Researcher: The binder, a nanobody, covers a helix and neighbouring loop on its target, a type II toxin-antitoxin RelE/ParE family toxin from Hydrogenovibrio.

The target sequence is: MLINYSDRAVQDLEKIFAYIARDQKSHAKTFLNNLKNKIELLALFPDMGVECRRKQIPIDGRLLIYEDYLIFYRARGGNILILRVLHASVNIRAWSSIT

The starting binder is: EVQLVESGGGLVQAGDSLRLSCTASGRTSGTLVFAWFRQAPGKEREFVSVIDLSKDITDYADSVRGRFSISADSAKNTVYLQMNSLKPEDTAVYYCAVRVVRRGGGSLRRARGAHWGQGTQVTVSS

Folding the sequences together gives this model.
Amino acid sequence: MLINYSDRAVQDLEKIFAYIARDQKSHAKTFLNNLKNKIELLALFPDMGVECRRKQIPIDGRLLIYEDYLIFYRARGGNILILRVLHASVNIRAWSSIT
Amino acid sequence: EVQLVESGGGLVQAGDSLRLSCTASGRTSGTLVFAWFRQAPGKEREFVSVIDLSKDITDYADSVRGRFSISADSAKNTVYLQMNSLKPEDTAVYYCAVRVVRRGGGSLRRARGAHWGQGTQVTVSS
């Protein structure tokens, strides 16, 4: 089982951490720890997320919701690639920035 | 080797409740992560709920969130799925699955392939 993050996913997480930490640094640490645990569950059961095409989202992959965030990922052969982690308010129809 | 026995399915009316159970038996050398999936006729199998006993973490598919509740009795190696406010669209064969996660250093834990139960039918009539 391997979990990999795209360069953009890493940048997404850094921005989320910085955003939450402006008010409460301990809350940002808790959020990332909980998100990490959720992603580890996803690696155990890759079908937890819904295929993006079933949500009319033009991304080749799956989507898992965590709080107000969307985790976009692909699963193949027991390996997970985290594509993006975006706030639910982001306009994903500008998807060229997601890949 | 882990074996799973599901029970609790049946025929009920919309708005009713059911409680499914899944008991794991056999030898394990790690911690257990249980999931429920379901498959309606002519549809792909879909995720319902998951519980990680070691981290006290649960999750649910959006379609069941707020209506279904997953819990565990570690003394009995049993997980439960409490299904409230059932709808006809909940009609499916419900499968329990488990993965054994071996203890290891750091955040990288080795996991064996999932073990699946044979399924229990839930039918919700209007």

With each chain numbered sequentially, what meets what?

Modeller: The target's Leu41, Leu44, Phe45 and Met48 form a hydrophobic patch, covered by binder residues including Val33, Ala35, Phe37, Phe47, Val50 and Val101. Around it, the target's Lys38, Glu40 and Asp47 form salt bridges with the binder's Asp59, Lys55 and Arg45, respectively. All structures and outcomes here are computed, not measured.

Researcher: Comparing each binder mutant with the parent sequence, the best so far, what do Lys55 to Pro, Ala97 to Gly and Val101 to Pro do?

Modeller: Predicted affinity is lower. In CDR2, Pro55 cannot keep lysine's hydrogen bond to target Asn37 or salt bridge to target Glu40. In CDR3, Pro101 leaves target Leu44, while position 97 still only grazes target Phe45. Either proline could be responsible.

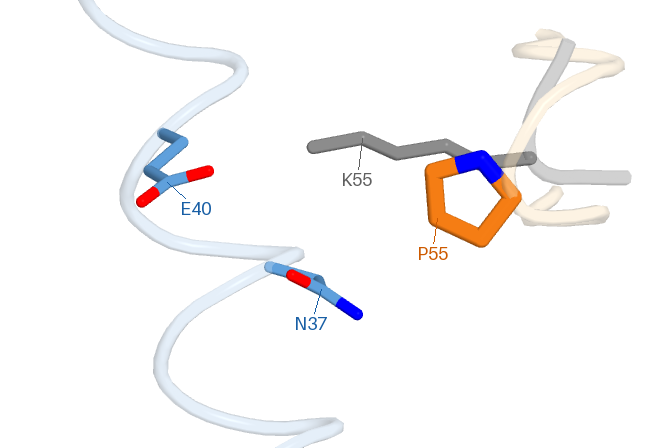
Lys55 to Pro is shown near target Asn37 and Glu40, with the old side chain gray, the new one orange and target residues blue. Each close-up shows one of several predicted models, with close polar atoms joined by dashes; the text counts only contacts that most of the models share.

Researcher: What about Val101 to Ile alone?

Modeller: It is predicted to be neutral. Both side chains rest against target Leu44, so the extra carbon apparently adds little. Binder Lys55 also loses its hydrogen bond to target Asn37.

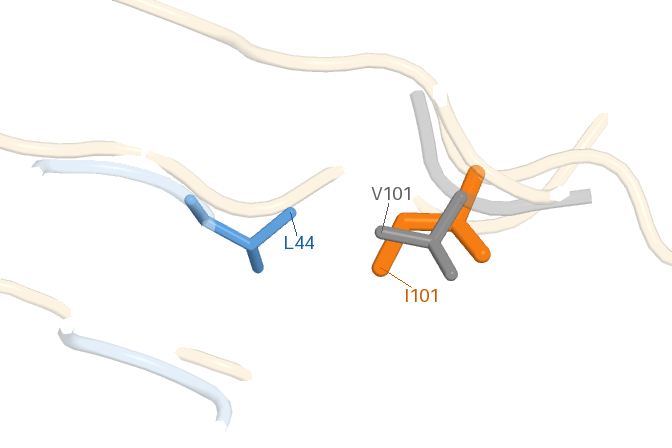
Val101 to Ile is shown beside target Leu44.

Researcher: And Val33 to Asn, Asp52 to His and Asp59 to Ser?

Modeller: This mutant is predicted to bind more weakly. The binder shifts, and polar Asn33 in CDR1 loses valine's contact with target Phe45. His52 adds contact with target Leu44, but Ser59 offers target Lys38 a hydrogen bond in place of a salt bridge. The losses may outweigh the gain.

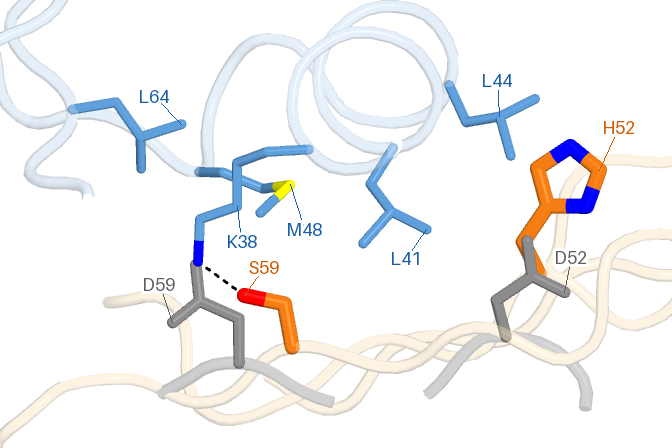
Asp59 to Ser and Asp52 to His appear with target Lys38, Leu41 and Leu44.

Researcher: How do Asp52 to Asn, Asp59 to Glu and Ala111 to His fare?

Modeller: Together they are predicted to be deleterious. Glu59 preserves the salt bridge with target Lys38, but Asn52 only brushes target Leu41, and His111 loses alanine's faint contact with target Leu44. These small changes reveal no single cause.

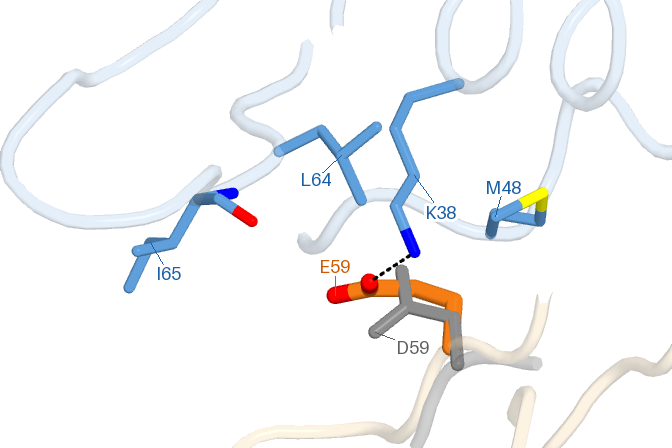
Asp59 to Glu appears with target Lys38 and Met48.

Researcher: What happens with Ala35 to Asn, Asp59 to Ser and Val101 to Ile?

Modeller: Predicted affinity is far lower, and the binder cannot be placed reliably. Ala35 normally sits against target Phe45, where a larger polar residue may fit badly, but there are no trustworthy new contacts to confirm that.

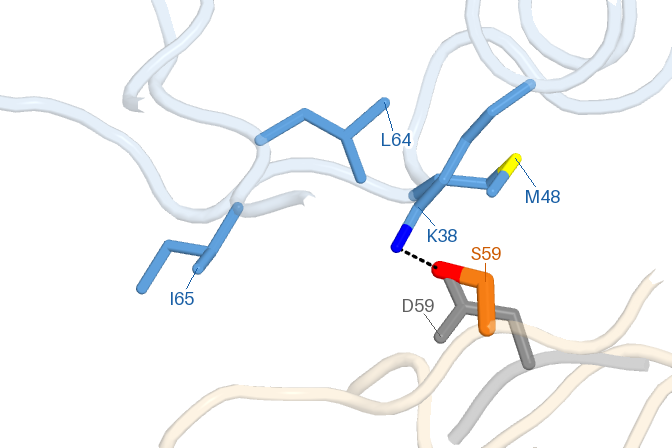
Asp59 to Ser is drawn with target Lys38, Met48, Leu64 and Ile65.

Researcher: And Lys55 to Arg, Ile57 to Val and Arg99 to His?

Modeller: This mutant is predicted to bind more tightly and becomes the parent sequence. Arg55 keeps the salt bridge to target Glu40 and lies against both it and target Asn37. Val57 retains contact with target Leu41. In CDR3, His99 preserves arginine's hydrogen bond to the target's Leu44 backbone and its contacts with Leu44 and Phe45. No mutation can be credited separately.

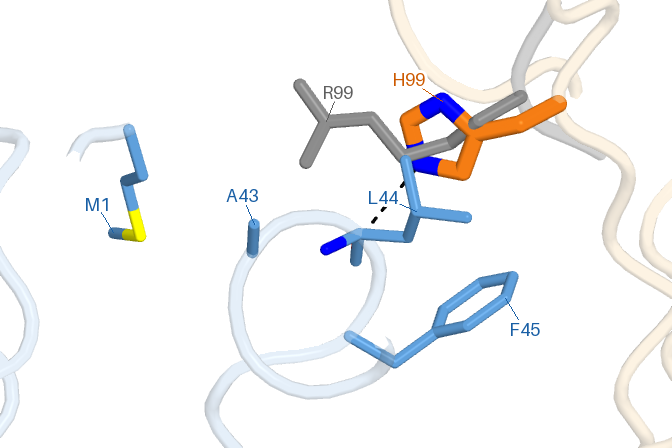
Arg99 to His is shown beside target Leu44 and Phe45.

Researcher: What about Ala35 to Gly with Asp59 to Tyr?

Modeller: Predicted affinity is about the same, so neither is kept. Tyr59 trades the salt bridge to target Lys38 for contacts with target Met48, Leu64 and Ile65, including a hydrogen bond to the Ile65 backbone. Gly35 largely gives up target Phae45, so gains and losses may cancel.

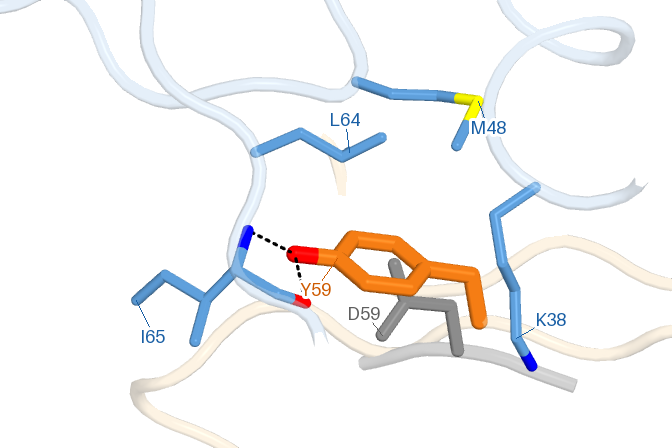
Asp59 to Tyr appears among target Lys38, Met48, Leu64 and Ile65.

Researcher: And Arg110 to Pro in CDR3?

Modeller: That is predicted to be neutral and is not retained. Proline reaches target Leu44 where arginine has no stable contact, so an added contact need not bring a benefit.

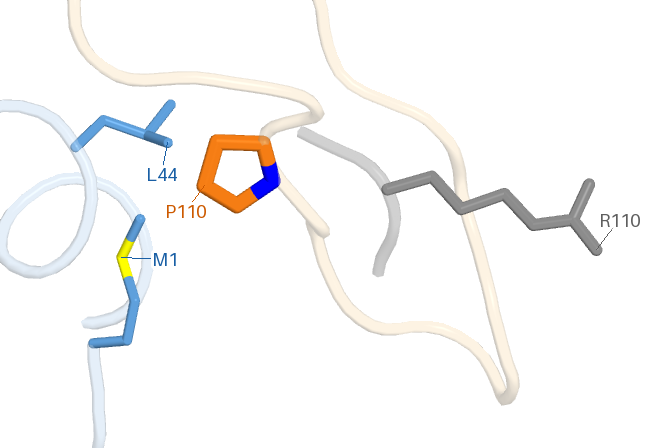
Arg110 to Pro is shown near target Met1 and Leu44, with the old binder overlaid on the new pose.

Researcher: What do Val50 to Pro and Asp52 to Ser do?

Modeller: The mutant is predicted to bind far more weakly, with no dependable placement on the target. In the parent sequence, both positions touch target Leu41, and Val50 also meets target Phe45. Proline removes a backbone hydrogen-bond donor and might distort the start of CDR2, though serine may contribute.

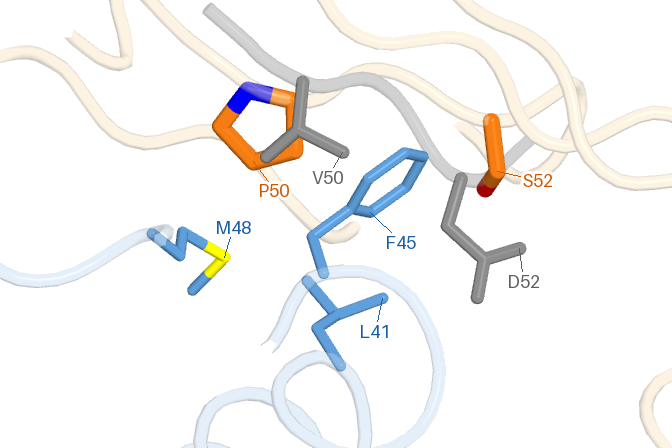
Val50 to Pro and Asp52 to Ser appear with target Leu41, Phe45 and Met48.

Researcher: How does Arg103 to Tyr fare?

Modeller: It is predicted to be beneficial and joins the parent sequence. Arginine makes no lasting contact, and tyrosine only skims target Glu40. However, the binder's Gly106 backbone gains a hydrogen bond to target Lys36, and its Arg55 gains one to target Asn37. The effect may be indirect, through the shape of CDR3.

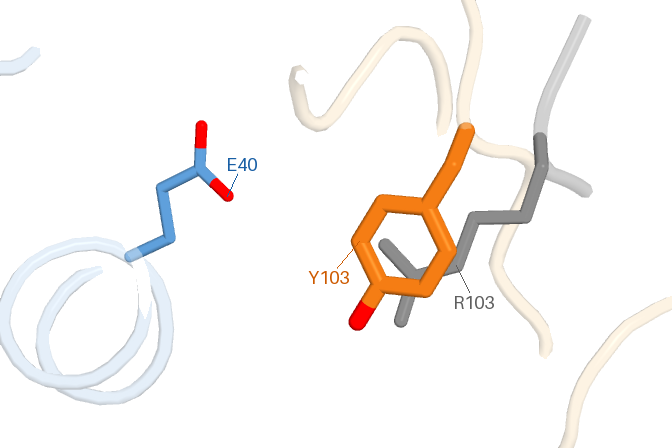
Arg103 to Tyr is shown near target Glu40.

Researcher: And Val33 to Phe, Thr58 to Trp and Leu108 to Phe?

Modeller: Predicted affinity is much lower. Phe33 reaches more of the hydrophobic patch, but Trp58 loses the backbone hydrogen bond to target Lys38. Phe108 loses leucine's backbone hydrogen bond to target Glu40 and contact with target Leu44. Three bulkier residues together may prevent a close fit.

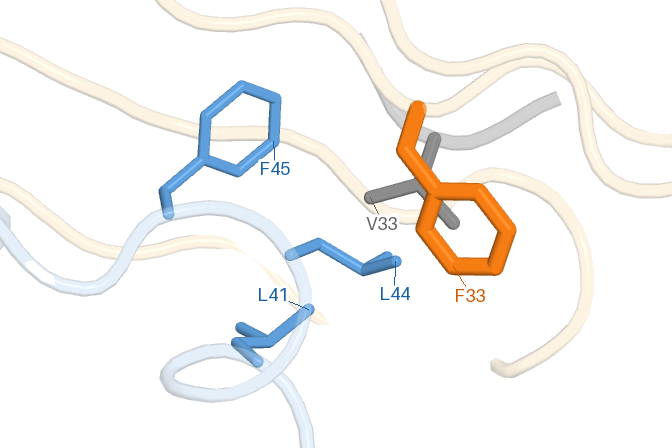
Val33 to Phe appears with target Leu41, Leu44 and Phe45.

Researcher: What about Arg55 to Leu with Leu108 to Val?

Modeller: The pair is predicted to be deleterious. Leu55 still touches target Asn37 but cannot reproduce arginine's hydrogen bonds there or its salt bridge to target Glu40. Val108 keeps the backbone bond to that glutamate and the contact with target Leu44, making position 55 the likelier cause.

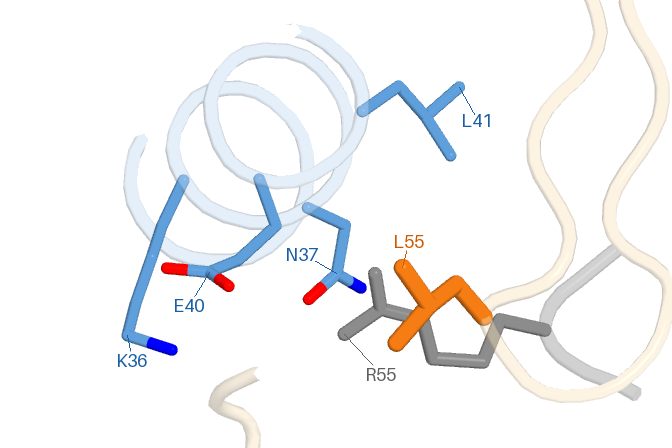
Arg55 to Leu is drawn with target Lys36, Asn37, Glu40 and Leu41.

Researcher: And Arg55 to Tyr, Tyr103 to Leu and Gly106 to Ala?

Modeller: This mutant is predicted to bind much more weakly. Tyr55 lies against target Asn37 without arginine's polar bonds. Leu103 and Ala106 have no stable contacts, and binder Leu108 loses its bond to target Glu40 and contact with target Leu44. Both CDR2 and CDR3 appear to suffer.

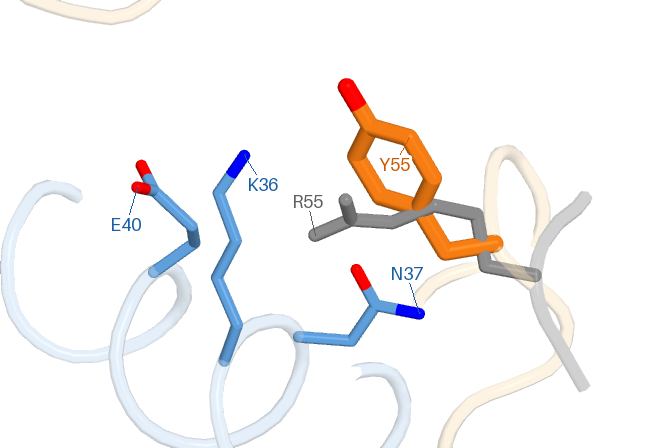
Arg55 to Tyr appears with target Lys36, Asn37 and Glu40.

Researcher: What does Gly106 to Leu do by itself?

Modeller: Predicted affinity is lower. The backbone hydrogen bond to target Lys36 disappears, and binder Leu108 again loses those same interactions. Glycine allows backbone angles that other residues disfavor, which this loop may need.

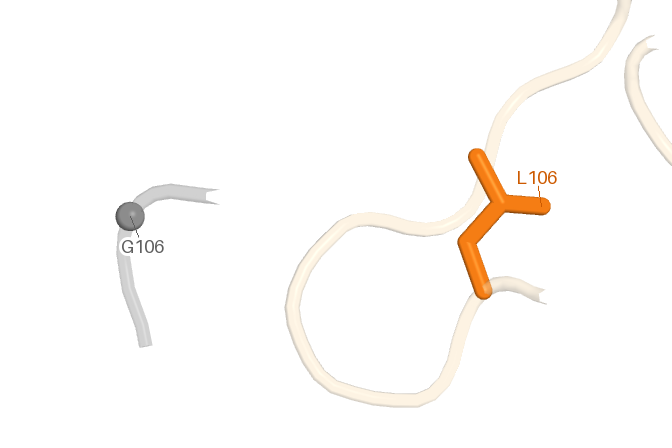
Gly106 to Leu is shown with the old binder overlaid on the new pose and no target residue near enough to draw.

Researcher: How about Ser29 to Leu, Ser107 to Thr and Arg109 to Val?

Modeller: They are predicted to be neutral together and are not kept. Positions 29 and 109 make no persistent contact before or after, and Thr107, like serine, only grazes target Lys36 and Glu40.

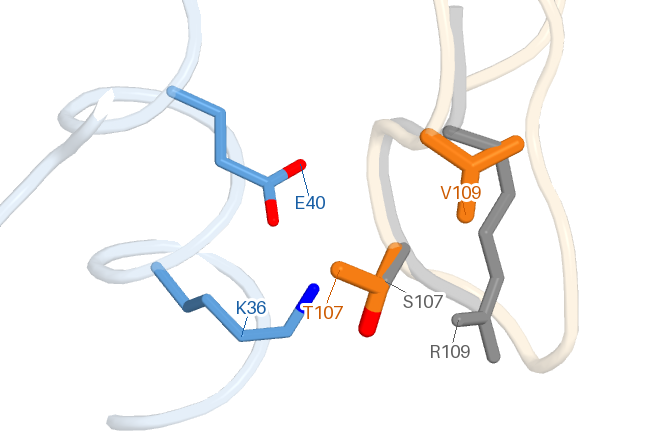
Ser107 to Thr and Arg109 to Val appear with target Lys36 and Glu40.

Researcher: And Asp59 to Tyr with Leu108 to Tyr?

Modeller: Predicted affinity is higher, making this the parent sequence. Tyr59 again exchanges its salt bridge for contacts with target Met48 and Leu64 and a hydrogen bond to the target's Ile65 backbone. Tyr108 loses its backbone bond but spans target Glu40, Leu41 and Leu44. Binder Glu46 gains a salt bridge to target Arg54, while binder Arg55 loses its own. Broader hydrophobic coverage may explain the gain, though neither tyrosine is tested alone.

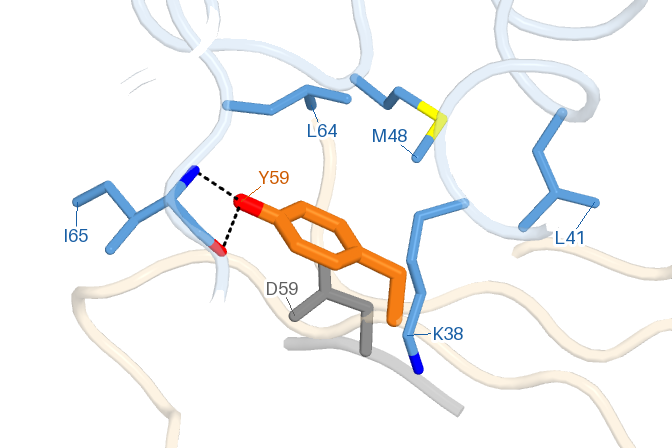
Asp59 to Tyr is shown among target Lys38, Met48, Leu64 and Ile65.

Researcher: What happens with Asp52 to Lys?

Modeller: It is predicted to be strongly deleterious. Asp52 has no stable target contact in this parent sequence, lysine just brushes target Leu41, and binder Gly106 loses its bond to target Lys36. The contacts hardly explain so large an effect; the charge reversal may disturb the binder's own loops.

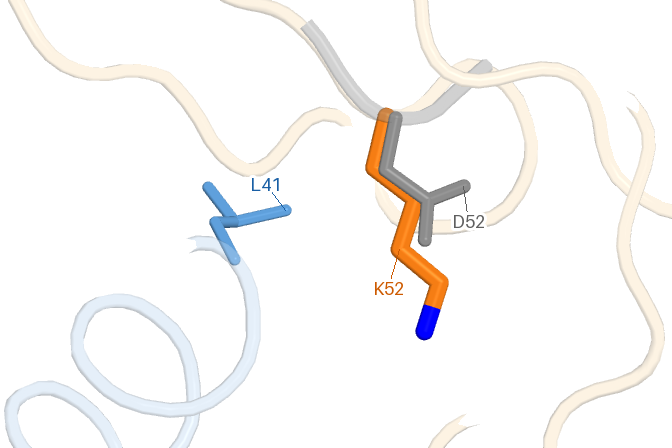
Asp52 to Lys is drawn near target Leu41.

Researcher: And Ala97 to Gly with Tyr108 to Arg?

Modeller: The mutant is predicted to bind more weakly. Gly97 loses alanine's contact with target Phe45, although binder Trp116 now meets that ring. Arg108 keeps none of tyrosine's contacts, perhaps because a charged side chain suits target Leu41 and Leu44 poorly.

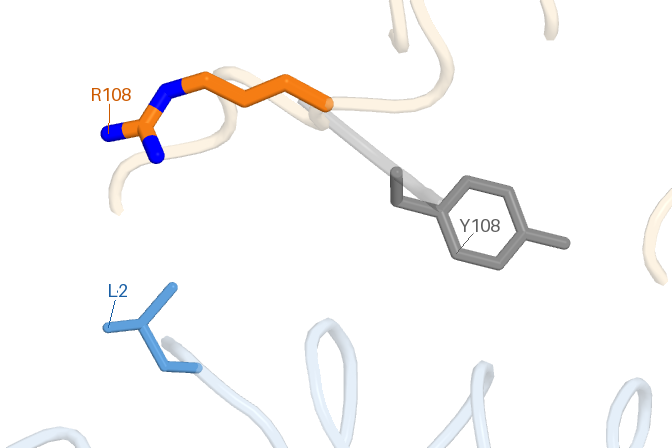
Tyr108 to Arg is shown near target Leu2, with the old binder overlaid on the new pose.

Researcher: What about Val33 to Ile with Tyr108 to Gly?

Modeller: Predicted affinity is far lower. Ile33 meets target Leu44 as valine does, but Gly108 has no side chain to cover target Glu40, Leu41 and Leu44. Binder Ala97 and Val101 also lose their hydrophobic contacts. Removing the ring is the likelier cause, although isoleucine may contribute.

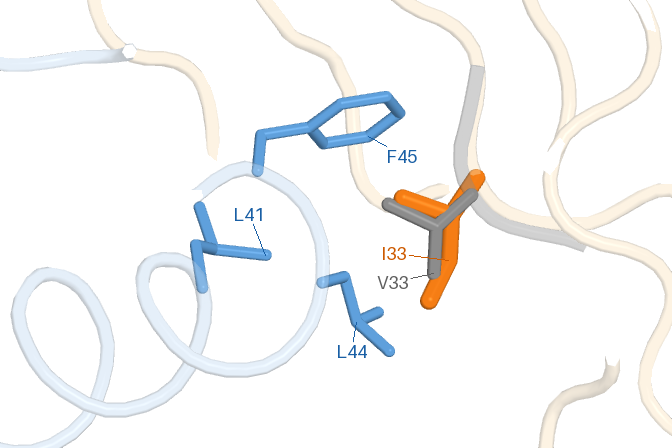
Val33 to Ile appears with target Leu41, Leu44 and Phe45.

Researcher: Which design is best overall?

Modeller: The one carrying Lys55 to Arg, Ile57 to Val, Asp59 to Tyr, Arg99 to His, Arg103 to Tyr and Leu108 to Tyr. It is predicted to bind far more tightly than the starting binder, with a confidently modelled interface.

Its sequence is: EVQLVESGGGLVQAGDSLRLSCTASGRTSGTLVFAWFRQAPGKEREFVSVIDLSRDVTYYADSVRGRFSISADSAKNTVYLQMNSLKPEDTAVYYCAVHVVRYGGGSYRRARGAHWGQGTQVTVSS

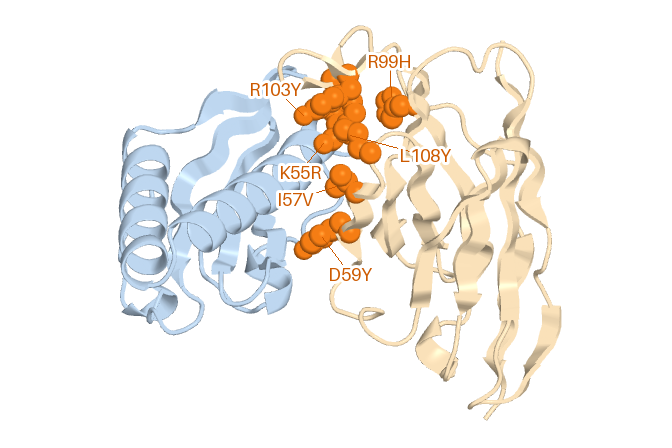
The whole complex shows the target in pale blue and the binder in pale orange, with mutated side chains as orange spheres.

Researcher: So what does this target want from a binder?

Modeller: The predictions favor covering target Leu41, Leu44, Phe45 and Met48 with compact nonpolar residues at binder positions 33, 35, 50, 97 and 101, alongside Phe37, Phe47 and His99. They favor tyrosines at binder positions 59 and 108 together, one reaching the target's strand and the other its helix. At the rim, they favor binder Arg55 hydrogen bonding to target Asn37, and backbone bonds from binder Thr58 and Gly106 to target Lys38 and Lys36. The binder's Tyr103 and Asp52 matter despite little direct contact.

The clearest things to avoid in the binder are lysine at 52 and leucine at 106. Combined mutations also argue, less directly, against proline at 50 or 55, asparagine at 33 or 35, several bulky substitutions at once, and arginine or glycine at 108.